# A nanobody against an Endozoicomonas TlpA family protein

Target, a TlpA disulfide reductase family protein from Endozoicomonas: MTDTQGKGVFLKDDKGRWTVINIWAQWCGPCREEIPELNALASDGKIRILGYDFDDSQGKELIKKARNMGIRFPVVTQSPMVLLETRDPQVLPATMIVNPKGKLIEVLYGPQTKESLEDSVRVLMNKVDENG

Starting nanobody (VHH): QVQLVESGGGLVQAGDSLRVSCAGSGFRFRKFPMGWFRQAPGKEREFVASISVDGDTDYADSVRGRFTISRDNAESMMYLQMNSLKPEDTAVYYCAAFLLVLFGGRLTYENVYWGQGTQVTVSS

Predicted complex (target, then binder):
């Protein structure tokens, strides 16, 4: 998939990072409230953060919406739900946790914090290590 | 912004048919369950019909067999075909979209969006 600037974005991460995909919409108040936490997490560079507009907006409209939401991490233009072969979330905010090999591991609902996502990823990393 | 606009209400005689419509904008129409509710004077708003994202329908017992809900996702429109109308069907009919959010650890219906309503009046 690609981001709003046309850069290639792959769910598999060559740097071995876990990926958090934030599914948001302009009409979703709790989505807007969590964006500063996601921006802070993204700036650490340890976990890759991607955004997707649940309303499937594209082009200039998407760029304007992302700016108005205060998003400072890449926003992808193809549905991660389609790519990961999963249904659209029925509740927002929705957070998809993807491992470094590009596999969907967990979906979280409701606003997240930097700490809650760090904890969630750490727990999932430990499960993968314990199982091999 | 999310907007829902109803149209097609009016004054009809008992036994007549009427079709009301709802136009949705500001959200991805096809991704949300939709419904019709109505409110008669002095009464609480009551459920009439709903249609899921997959097209599954449900109806209040008082209208089952007489009313048909449908949607046109390409045009972002929802419809309510009302047949065999009775005076007790007189109400303001509201379109609803169920845009669910989770906030404060609770599922909140702040994302149930309503239109302004359209008046349906059925005379004896």
């Amino acid at each position: 998939m690609t981001d709003t600037q046309g850069k290639g974005v792959f769910l598999k991460d060559d740097k071995g990072r876990w990926t958090v995909i934030n599914i948001w919409a302009q009409w979703c108040g709790p989505c807007r409230e969590e964006i500063p936490e996601l921006n802070a997490l993204a700036s650490d560079g340890k976990i890759r953060i991607l955004g997707y507009d649940f309303d499937d907006s594209q082009g200039k409209e998407l760029i304007k919406k992302a700016r108005n939401m205060g998003i400072r991490f890449p926003v992808v233009t193809q549905s991660p739900m389609v790519l990961l072969e999963t249904r659209d979330p029925q509740v927002l905010p929705a957070t998809m946790i993807v491992n470094p090999k590009g596999k969907l591991i967990e979906v979280l609902y409701g606003p997240q914090t930097k700490e809650s996502l760090e904890d969630s990823v750490r727990v999932l990393m430990n499960k993968v290590d314990e199982n091999g | 912004q999310v907007q829902l606009v109803e149209s097609g209400g009016g004054l009809v005689q008992a036994g007549d048919s009427l079709r009301v419509s709802c136009a949705g904008s500001g959200f991805r129409f096809r991704k949300f369950p939709m419904g019709w509710f109505r409110q008669a004077p002095g009464k609480e708003r009551e459920f009439v019909a709903s249609i899921s994202v997959d097209g599954d329908t449900d109806y209040a017992d008082s209208v089952r067999g007489r009313f048909t809900i449908s949607r046109d996702n390409a045009e972002s429109m929802m419809y309510l075909q009302m047949n065999s109308l009775k005076p007790e069907d007189t109400a303001v009919y509201y379109c609803a979209a169920f845009l669910l959010v989770l906030f404060g650890g609770r599922l909140t219906y702040e994302n149930v969006y309503w239109g302004q309503g359209t008046q349906v009046t059925v005379s004896s």

The site is made mostly of loops. Target Trp27, Cys28, Pro30 and Phe54 offer a largely nonpolar surface, which continues through Val91 and Leu92 toward Gly110 and Pro111. Target Asp55, Asp56, Arg87 and Asp88 supply charge. The binder's CDR3 covers much of the nonpolar part, CDR1 meets both aromatic and acidic residues, and CDR2 reaches target Arg87.

Numbering is sequential along each chain and follows no antibody scheme. Each trial makes one swap in the parent, meaning the best design so far. All structures and effects on binding are computed, and none has been tested by experiment.

## The CDR3 backbone pairing and CDR1

Trial 1 is L102S in CDR3, and the variant is predicted to associate with the target far more readily than the parent. Binder Leu102 rests against target Tyr109 and Gly110 and forms a backbone hydrogen bond with target Leu92. Serine keeps only the hydrogen bond. Elsewhere, binder Arg30 gains a salt bridge to target Asp88, and binder Leu107 leaves target Val91. A small side chain may let the loop settle more comfortably, even at the cost of some packing. L102S is carried forward.

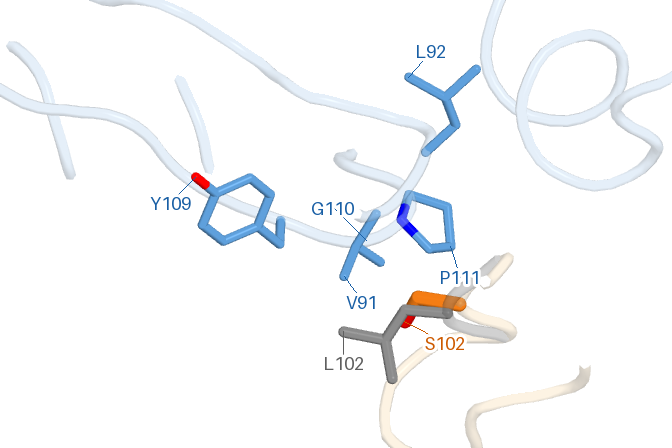
L102S near target Leu92, Tyr109 and Gly110, with the old side chain in gray, the new one in orange and target residues in blue. Dashes in these pictures mark polar contacts in a single prediction; a bond that most other predictions lack is treated as absent in the text.

Trial 2 is K31H in CDR1, and its predicted binding outlook is strongly negative. Binder Lys31 forms salt bridges with target Asp56 and Asp88, lies against target Phe54 and hydrogen-bonds to that residue's backbone. Histidine is shorter and mostly uncharged, so it probably cannot do all these jobs. The variant cannot be placed reliably on the target, which leaves its contacts unknown.

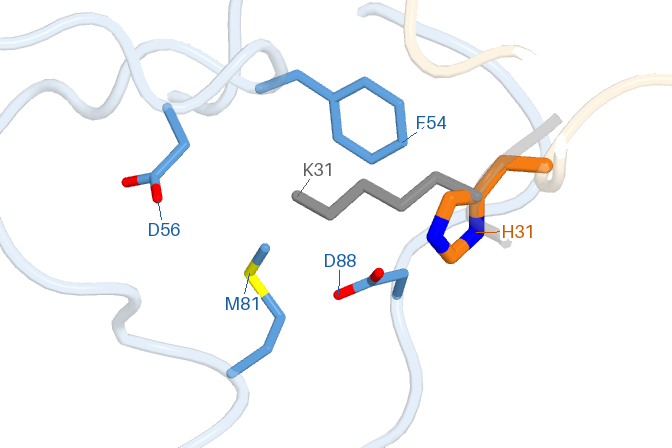
K31H with target Phe54, Asp56, Met81 and Asp88.

## The base of CDR3

In trial 3, V112S is predicted to reduce affinity sharply compared with the parent. Binder Val112 sits against target Trp27, whereas serine finds no stable partner. Binder Leu99 also loses target Phe54 and Gln90, and the binder's Arg30 salt bridge disappears, although binder Val101 and Leu107 gain contacts. The valine plausibly both covers the tryptophan ring and supports the loop.

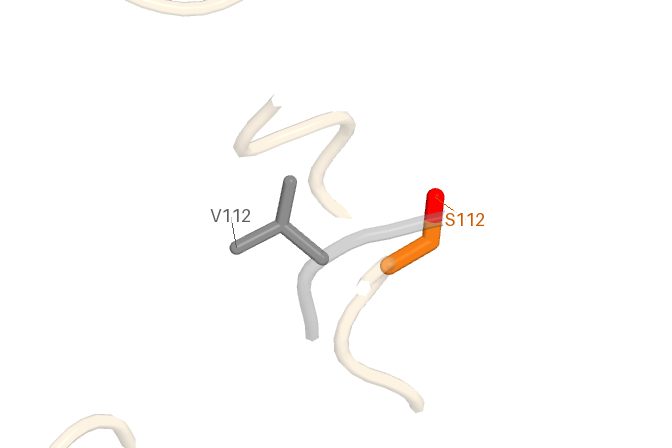
V112S, with the parent laid onto the new pose and no target residue near enough to draw.

Trial 4, Y113L, gives a variant expected to bind far less readily than the parent. Binder Tyr113 only grazes target Trp27 and Asp55, and leucine holds no lasting contact. Binder Arg28 picks up target Asp55, but binder Leu99 and Arg30 suffer the same losses as with V112S. This suggests that the tyrosine helps position other residues, despite having little contact of its own.

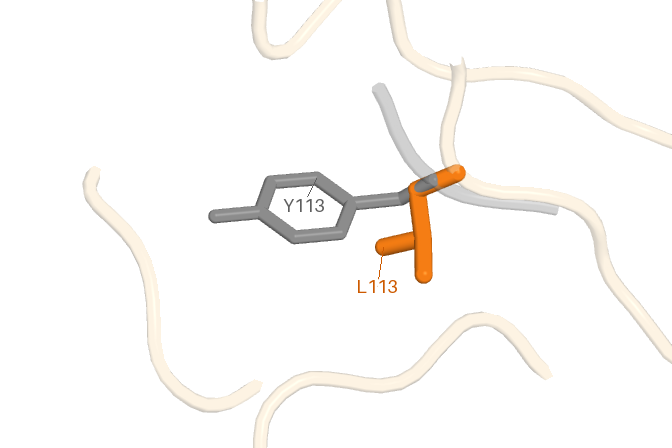
Y113L, with the parent superimposed on the new pose and no target residue within drawing range.

Trial 5 is L99G, and the computed outlook for binding is about neutral. Binder Leu99 touches target Trp27, Phe54, Gln90 and Leu92, while glycine just brushes Trp27. New contacts may make up the difference: binder Val53 and Asp54 engage target Gln90, and binder Val101 reaches target Trp27. The parent keeps its leucine.

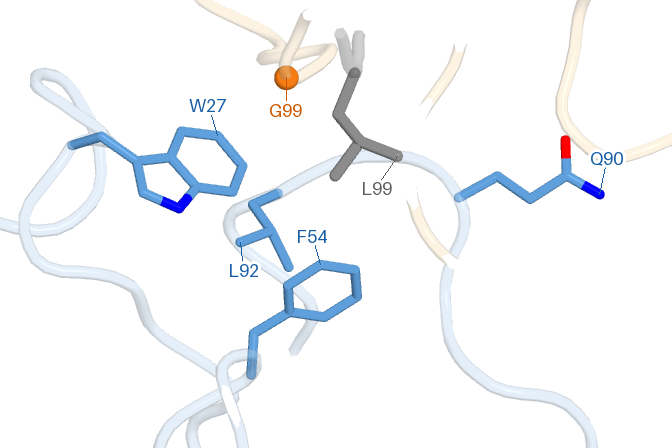
L99G with target Trp27, Phe54, Gln90 and Leu92.

## Along the target loop from Arg87 to Leu92

In trial 6, the CDR3 swap L100I is predicted to lower affinity relative to the parent. Both residues lie against target Val91 and make a backbone hydrogen bond with target Leu92, so the contacts do not explain the drop. Isoleucine branches closer to the backbone, which might fit this spot less well.

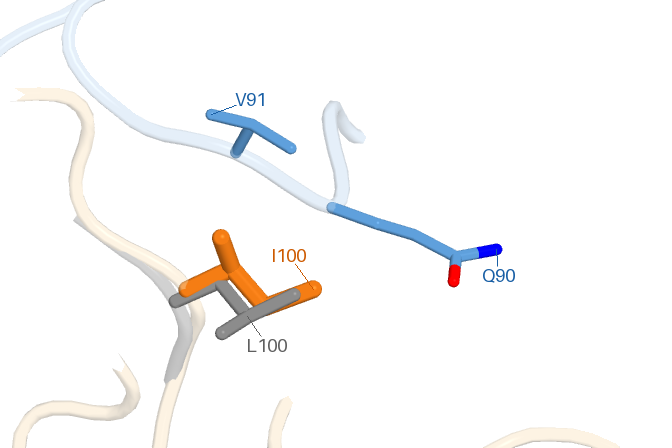
L100I beside target Gln90 and Val91.

Trial 7 is S102R, and the modeled variant associates far less readily than the parent. Arginine retains the backbone bond to target Leu92 and adds contact with target Gly110, but binder Leu100 comes away from target Val91. A long, charged side chain here seems to disturb the neighboring packing.

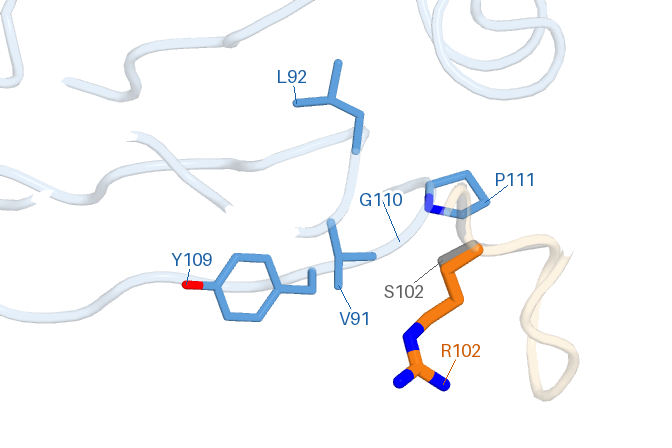
S102R with target Val91, Leu92, Tyr109 and Gly110.

Trial 8, V53D in CDR2, has a strongly unfavorable predicted outlook for binding. Binder Val53 lightly touches target Arg87 and Gln90, and aspartate keeps hold of neither. The salt bridges from binder Arg30 to target Asp88 and from binder Asp54 to target Arg87 are both lost. A second acid beside binder Asp54 may upset this charge network, even with a target arginine close by.

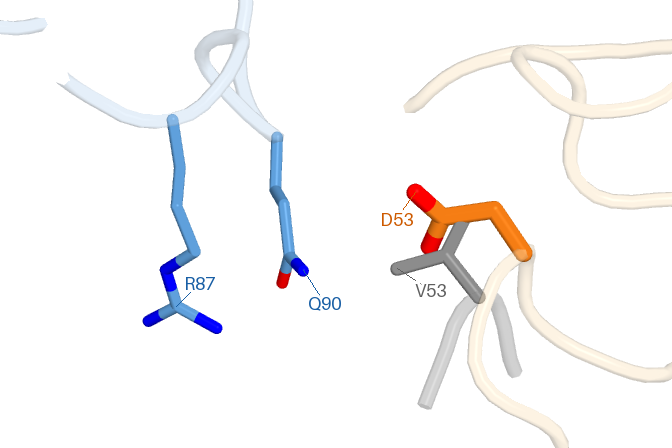
V53D near target Arg87 and Gln90.

In trial 9, S102F is predicted to weaken binding greatly compared with the parent. Phenylalanine preserves the backbone bond to target Leu92 and adds packing against target Val91, Tyr109 and Gly110. Binder Leu107 also regains target Val91. Leucine, arginine and phenylalanine all touch more of the target than serine does, yet all fare much worse, which points to a cost of bulk at this position.

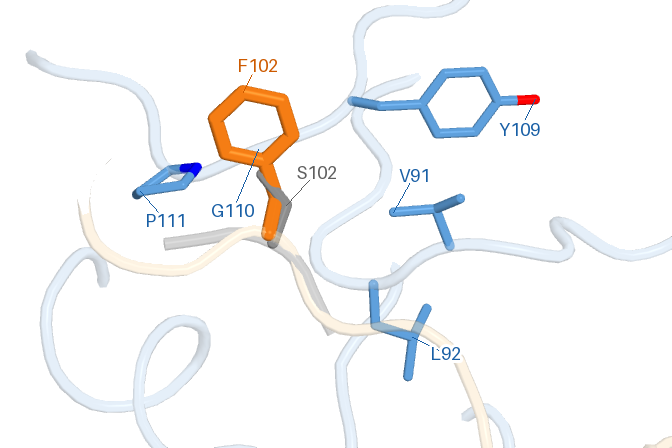
S102F with target Val91, Leu92, Tyr109 and Gly110.

Trial 10 makes D54V in CDR2, and this variant is expected to associate less readily than the parent. Binder Asp54 forms a salt bridge with target Arg87. Valine has no charge to offer and finds no stable nonpolar contact in exchange, so the lost ion pair is the likely cause.

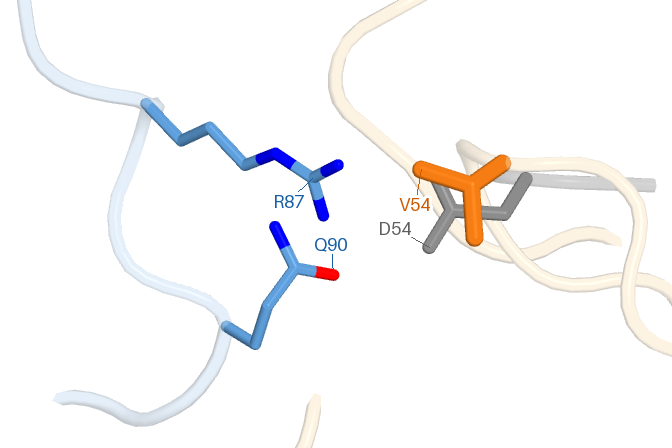
D54V near target Arg87 and Gln90.

Trial 11 is L100R, whose modeled binding outlook is strongly negative. The backbone bond to target Leu92 survives, but arginine gives up leucine's contact with target Val91. Binder Leu107 reaches that valine, apparently without making up the loss. Together with L100I, this suggests that both the nonpolar character and the shape of leucine matter.

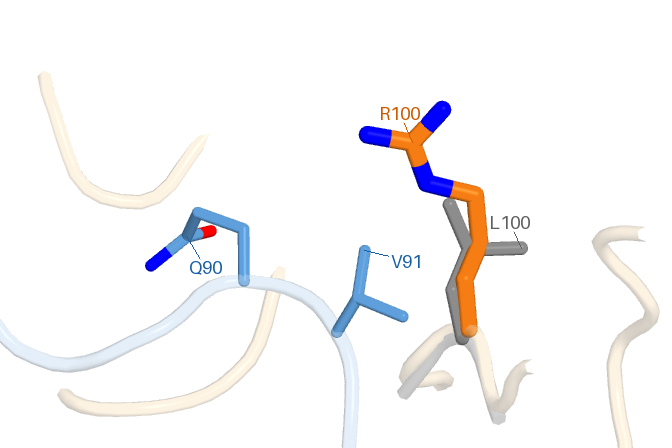
L100R beside target Gln90 and Val91.

## Around target Pro30 and Pro111

In trial 12, V101I in CDR3 is predicted to enhance affinity over the parent. Binder Val101 rests on target Pro30, which lies in a helix. Isoleucine holds that contact and extends to target Cys28. Its extra carbon probably fills a little more nonpolar space while keeping valine's branched shape. V101I joins L102S in the parent.

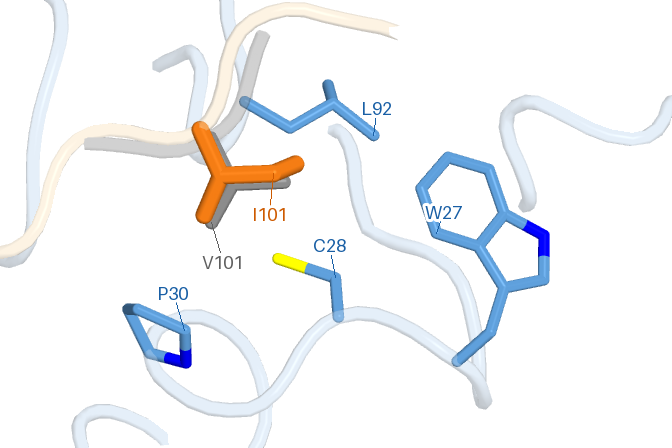
V101I with target Trp27, Cys28, Pro30 and Leu92.

Trial 13, G104Y in CDR3, yields a variant predicted to bind much less readily than the parent. Binder Gly104 skims target Pro111, whereas tyrosine makes a marginal contact with target Glu33, which binder Phe103 now also touches. The large ring gains little surface, and the loop may depend on the backbone freedom that glycine allows.

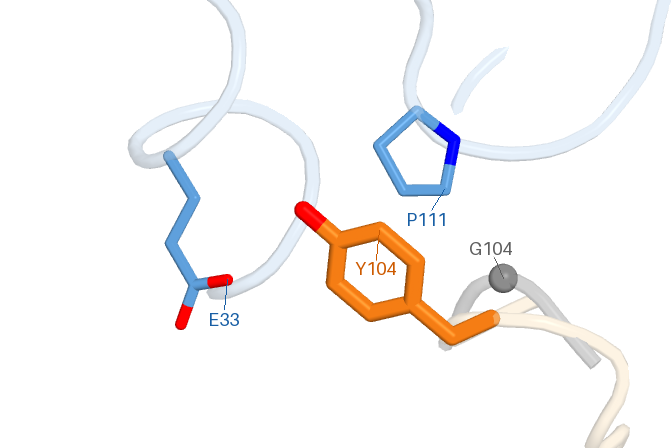
G104Y with target Glu33 and Pro111.

## The charged contacts of CDR1 and CDR2

Trial 14 is K31R, and its predicted effect on binding is roughly neutral. Arginine keeps lysine's contacts with target Phe54 and Asp88. It loses the salt bridge to target Asp56 but gains packing and a hydrogen bond with target Tyr52. Binder Val53 also meets target Gln90, and binder Tyr113 hydrogen-bonds to target Asp55. Unlike histidine, either long, positive side chain appears able to serve here. Lys31 stays in the parent.

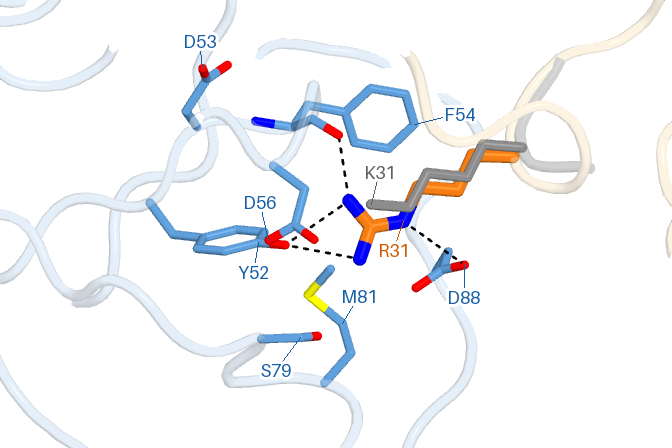
K31R with target Tyr52, Phe54, Asp56 and Asp88.

Trial 15 repeats D54V on the parent that now carries Ile101, and the swap is again predicted to reduce affinity. The salt bridge to target Arg87 disappears, and valine forms nothing lasting in its place. The same result in two backgrounds strengthens the inference that this charge pair is useful.

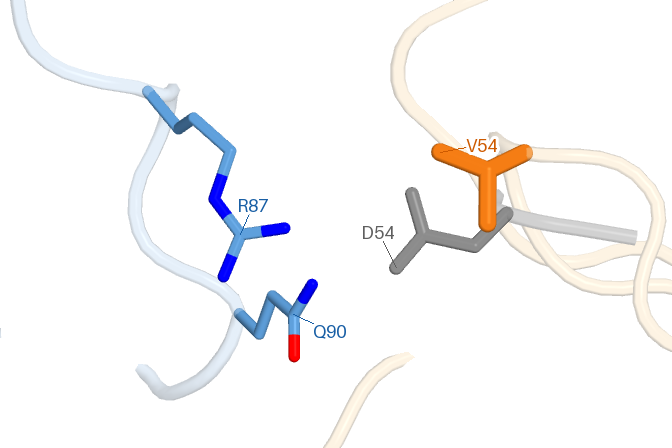
D54V in the Ile101 background, near target Arg87 and Gln90.

## CDR3 across the nonpolar surface

Trial 16 is I101W, and the variant is computed to associate far less readily than the parent. Binder Ile101 contacts target Cys28 and Pro30, but tryptophan lies against target Val91, Tyr109, Gly110 and Pro111. It makes a backbone bond to target Leu92 while binder Ser102 loses its own. Binder Leu99 parts from target Phe54, and binder Leu100 from target Val91, though binder Arg28 gains target Asp55. The ring seems too large for isoleucine's place and shifts the loop's alignment.

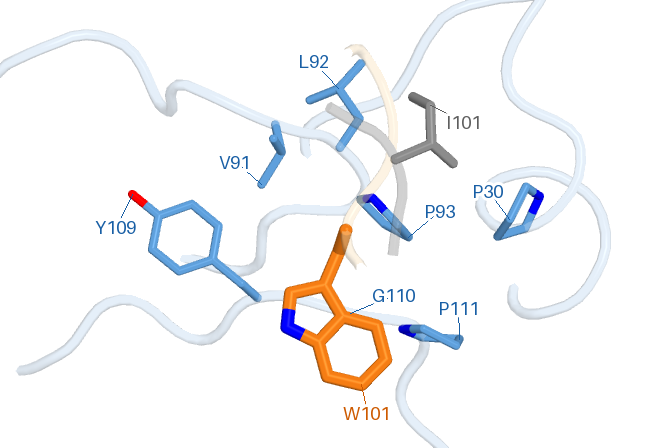
I101W with target Pro30, Val91, Leu92, Tyr109, Gly110 and Pro111.

Trial 17, G104L, has a negative predicted outlook for binding. Glycine's faint contact with target Pro111 is lost, and leucine finds no stable partner. Binder Ile101 gains target Leu92 and binder Leu107 gains target Val91, so the contacts alone do not account for the decline. As with tyrosine, the added side chain may hinder the loop's preferred shape.

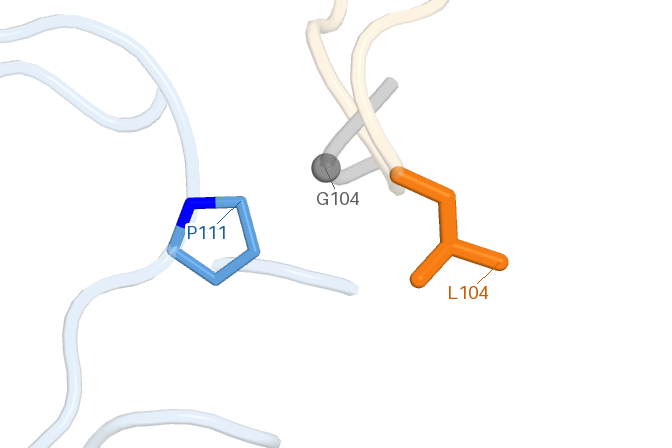
G104L near target Pro111.

In trial 18, L99F is predicted to raise affinity relative to the parent. Binder Leu99 touches target Trp27, Phe54 and Leu92 in this background. Phenylalanine retains these and adds target Gln90 and Val91, while binder Ile101 gains target Trp27. A broad ring plausibly suits the aromatic surface. Since glycine is about neutral in an earlier parent, leucine may simply make incomplete use of this space. L99F is carried forward.

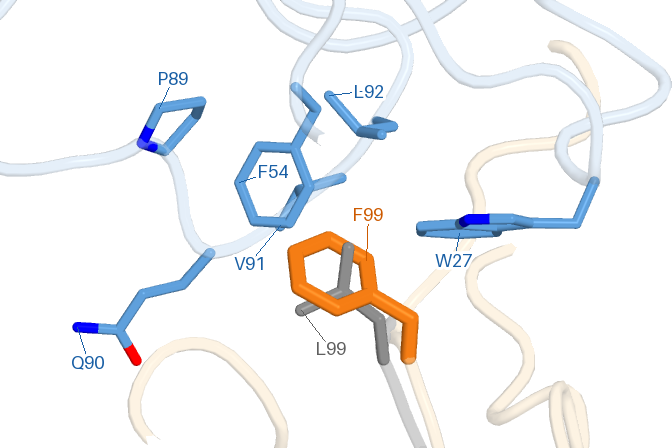
L99F with target Trp27, Phe54, Gln90, Val91 and Leu92.

## The whole interface

The best design carries L99F/V101I/L102S. It is predicted to bind far better than the starting nanobody, and its interface is modeled with confidence.

Final nanobody: QVQLVESGGGLVQAGDSLRVSCAGSGFRFRKFPMGWFRQAPGKEREFVASISVDGDTDYADSVRGRFTISRDNAESMMYLQMNSLKPEDTAVYYCAAFFLISFGGRLTYENVYWGQGTQVTVSS

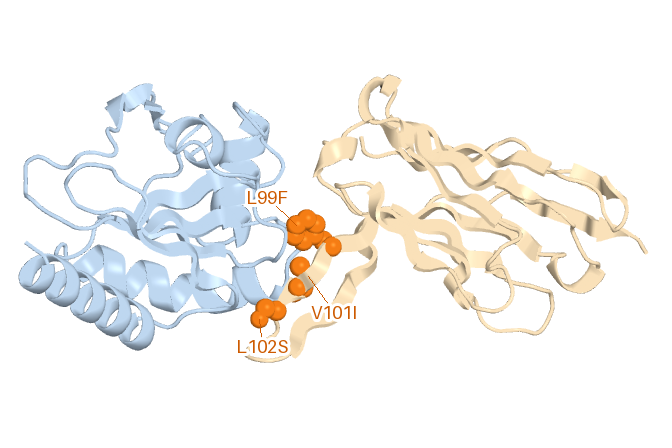
The whole final complex, with the target in pale blue, the binder in pale orange and the side chains that differ from the start as orange spheres.

The predictions favor a CDR3 that pairs its backbone with target Leu92 through binder positions 100 and 102, with closely sized side chains around that pairing. On the binder, position 99 does best with an aromatic ring against target Trp27 and Phe54, and position 100 with leucine against target Val91. Position 101 prefers isoleucine against target Cys28 and Pro30. Position 102 prefers a small serine, the swap with the largest predicted gain.

Around this core, the models favor a long, positive side chain at binder position 31, facing target Phe54 and the nearby acids, and aspartate at binder position 54, facing target Arg87. They also favor keeping binder Gly104, Val112 and Tyr113, probably in part for loop shape. Binder Arg28, Phe32 and Phe103 contact the target too, but no trial tests them.

The changes to avoid, by these predictions, are bulk at binder positions 102 and 104, tryptophan at 101, isoleucine or arginine at 100, histidine at 31, an acid at 53 and loss of the acid at 54. Extra contact alone is a poor guide on this target, where the predicted gains come from fitting each side chain to its space while the backbone pairing stays in place.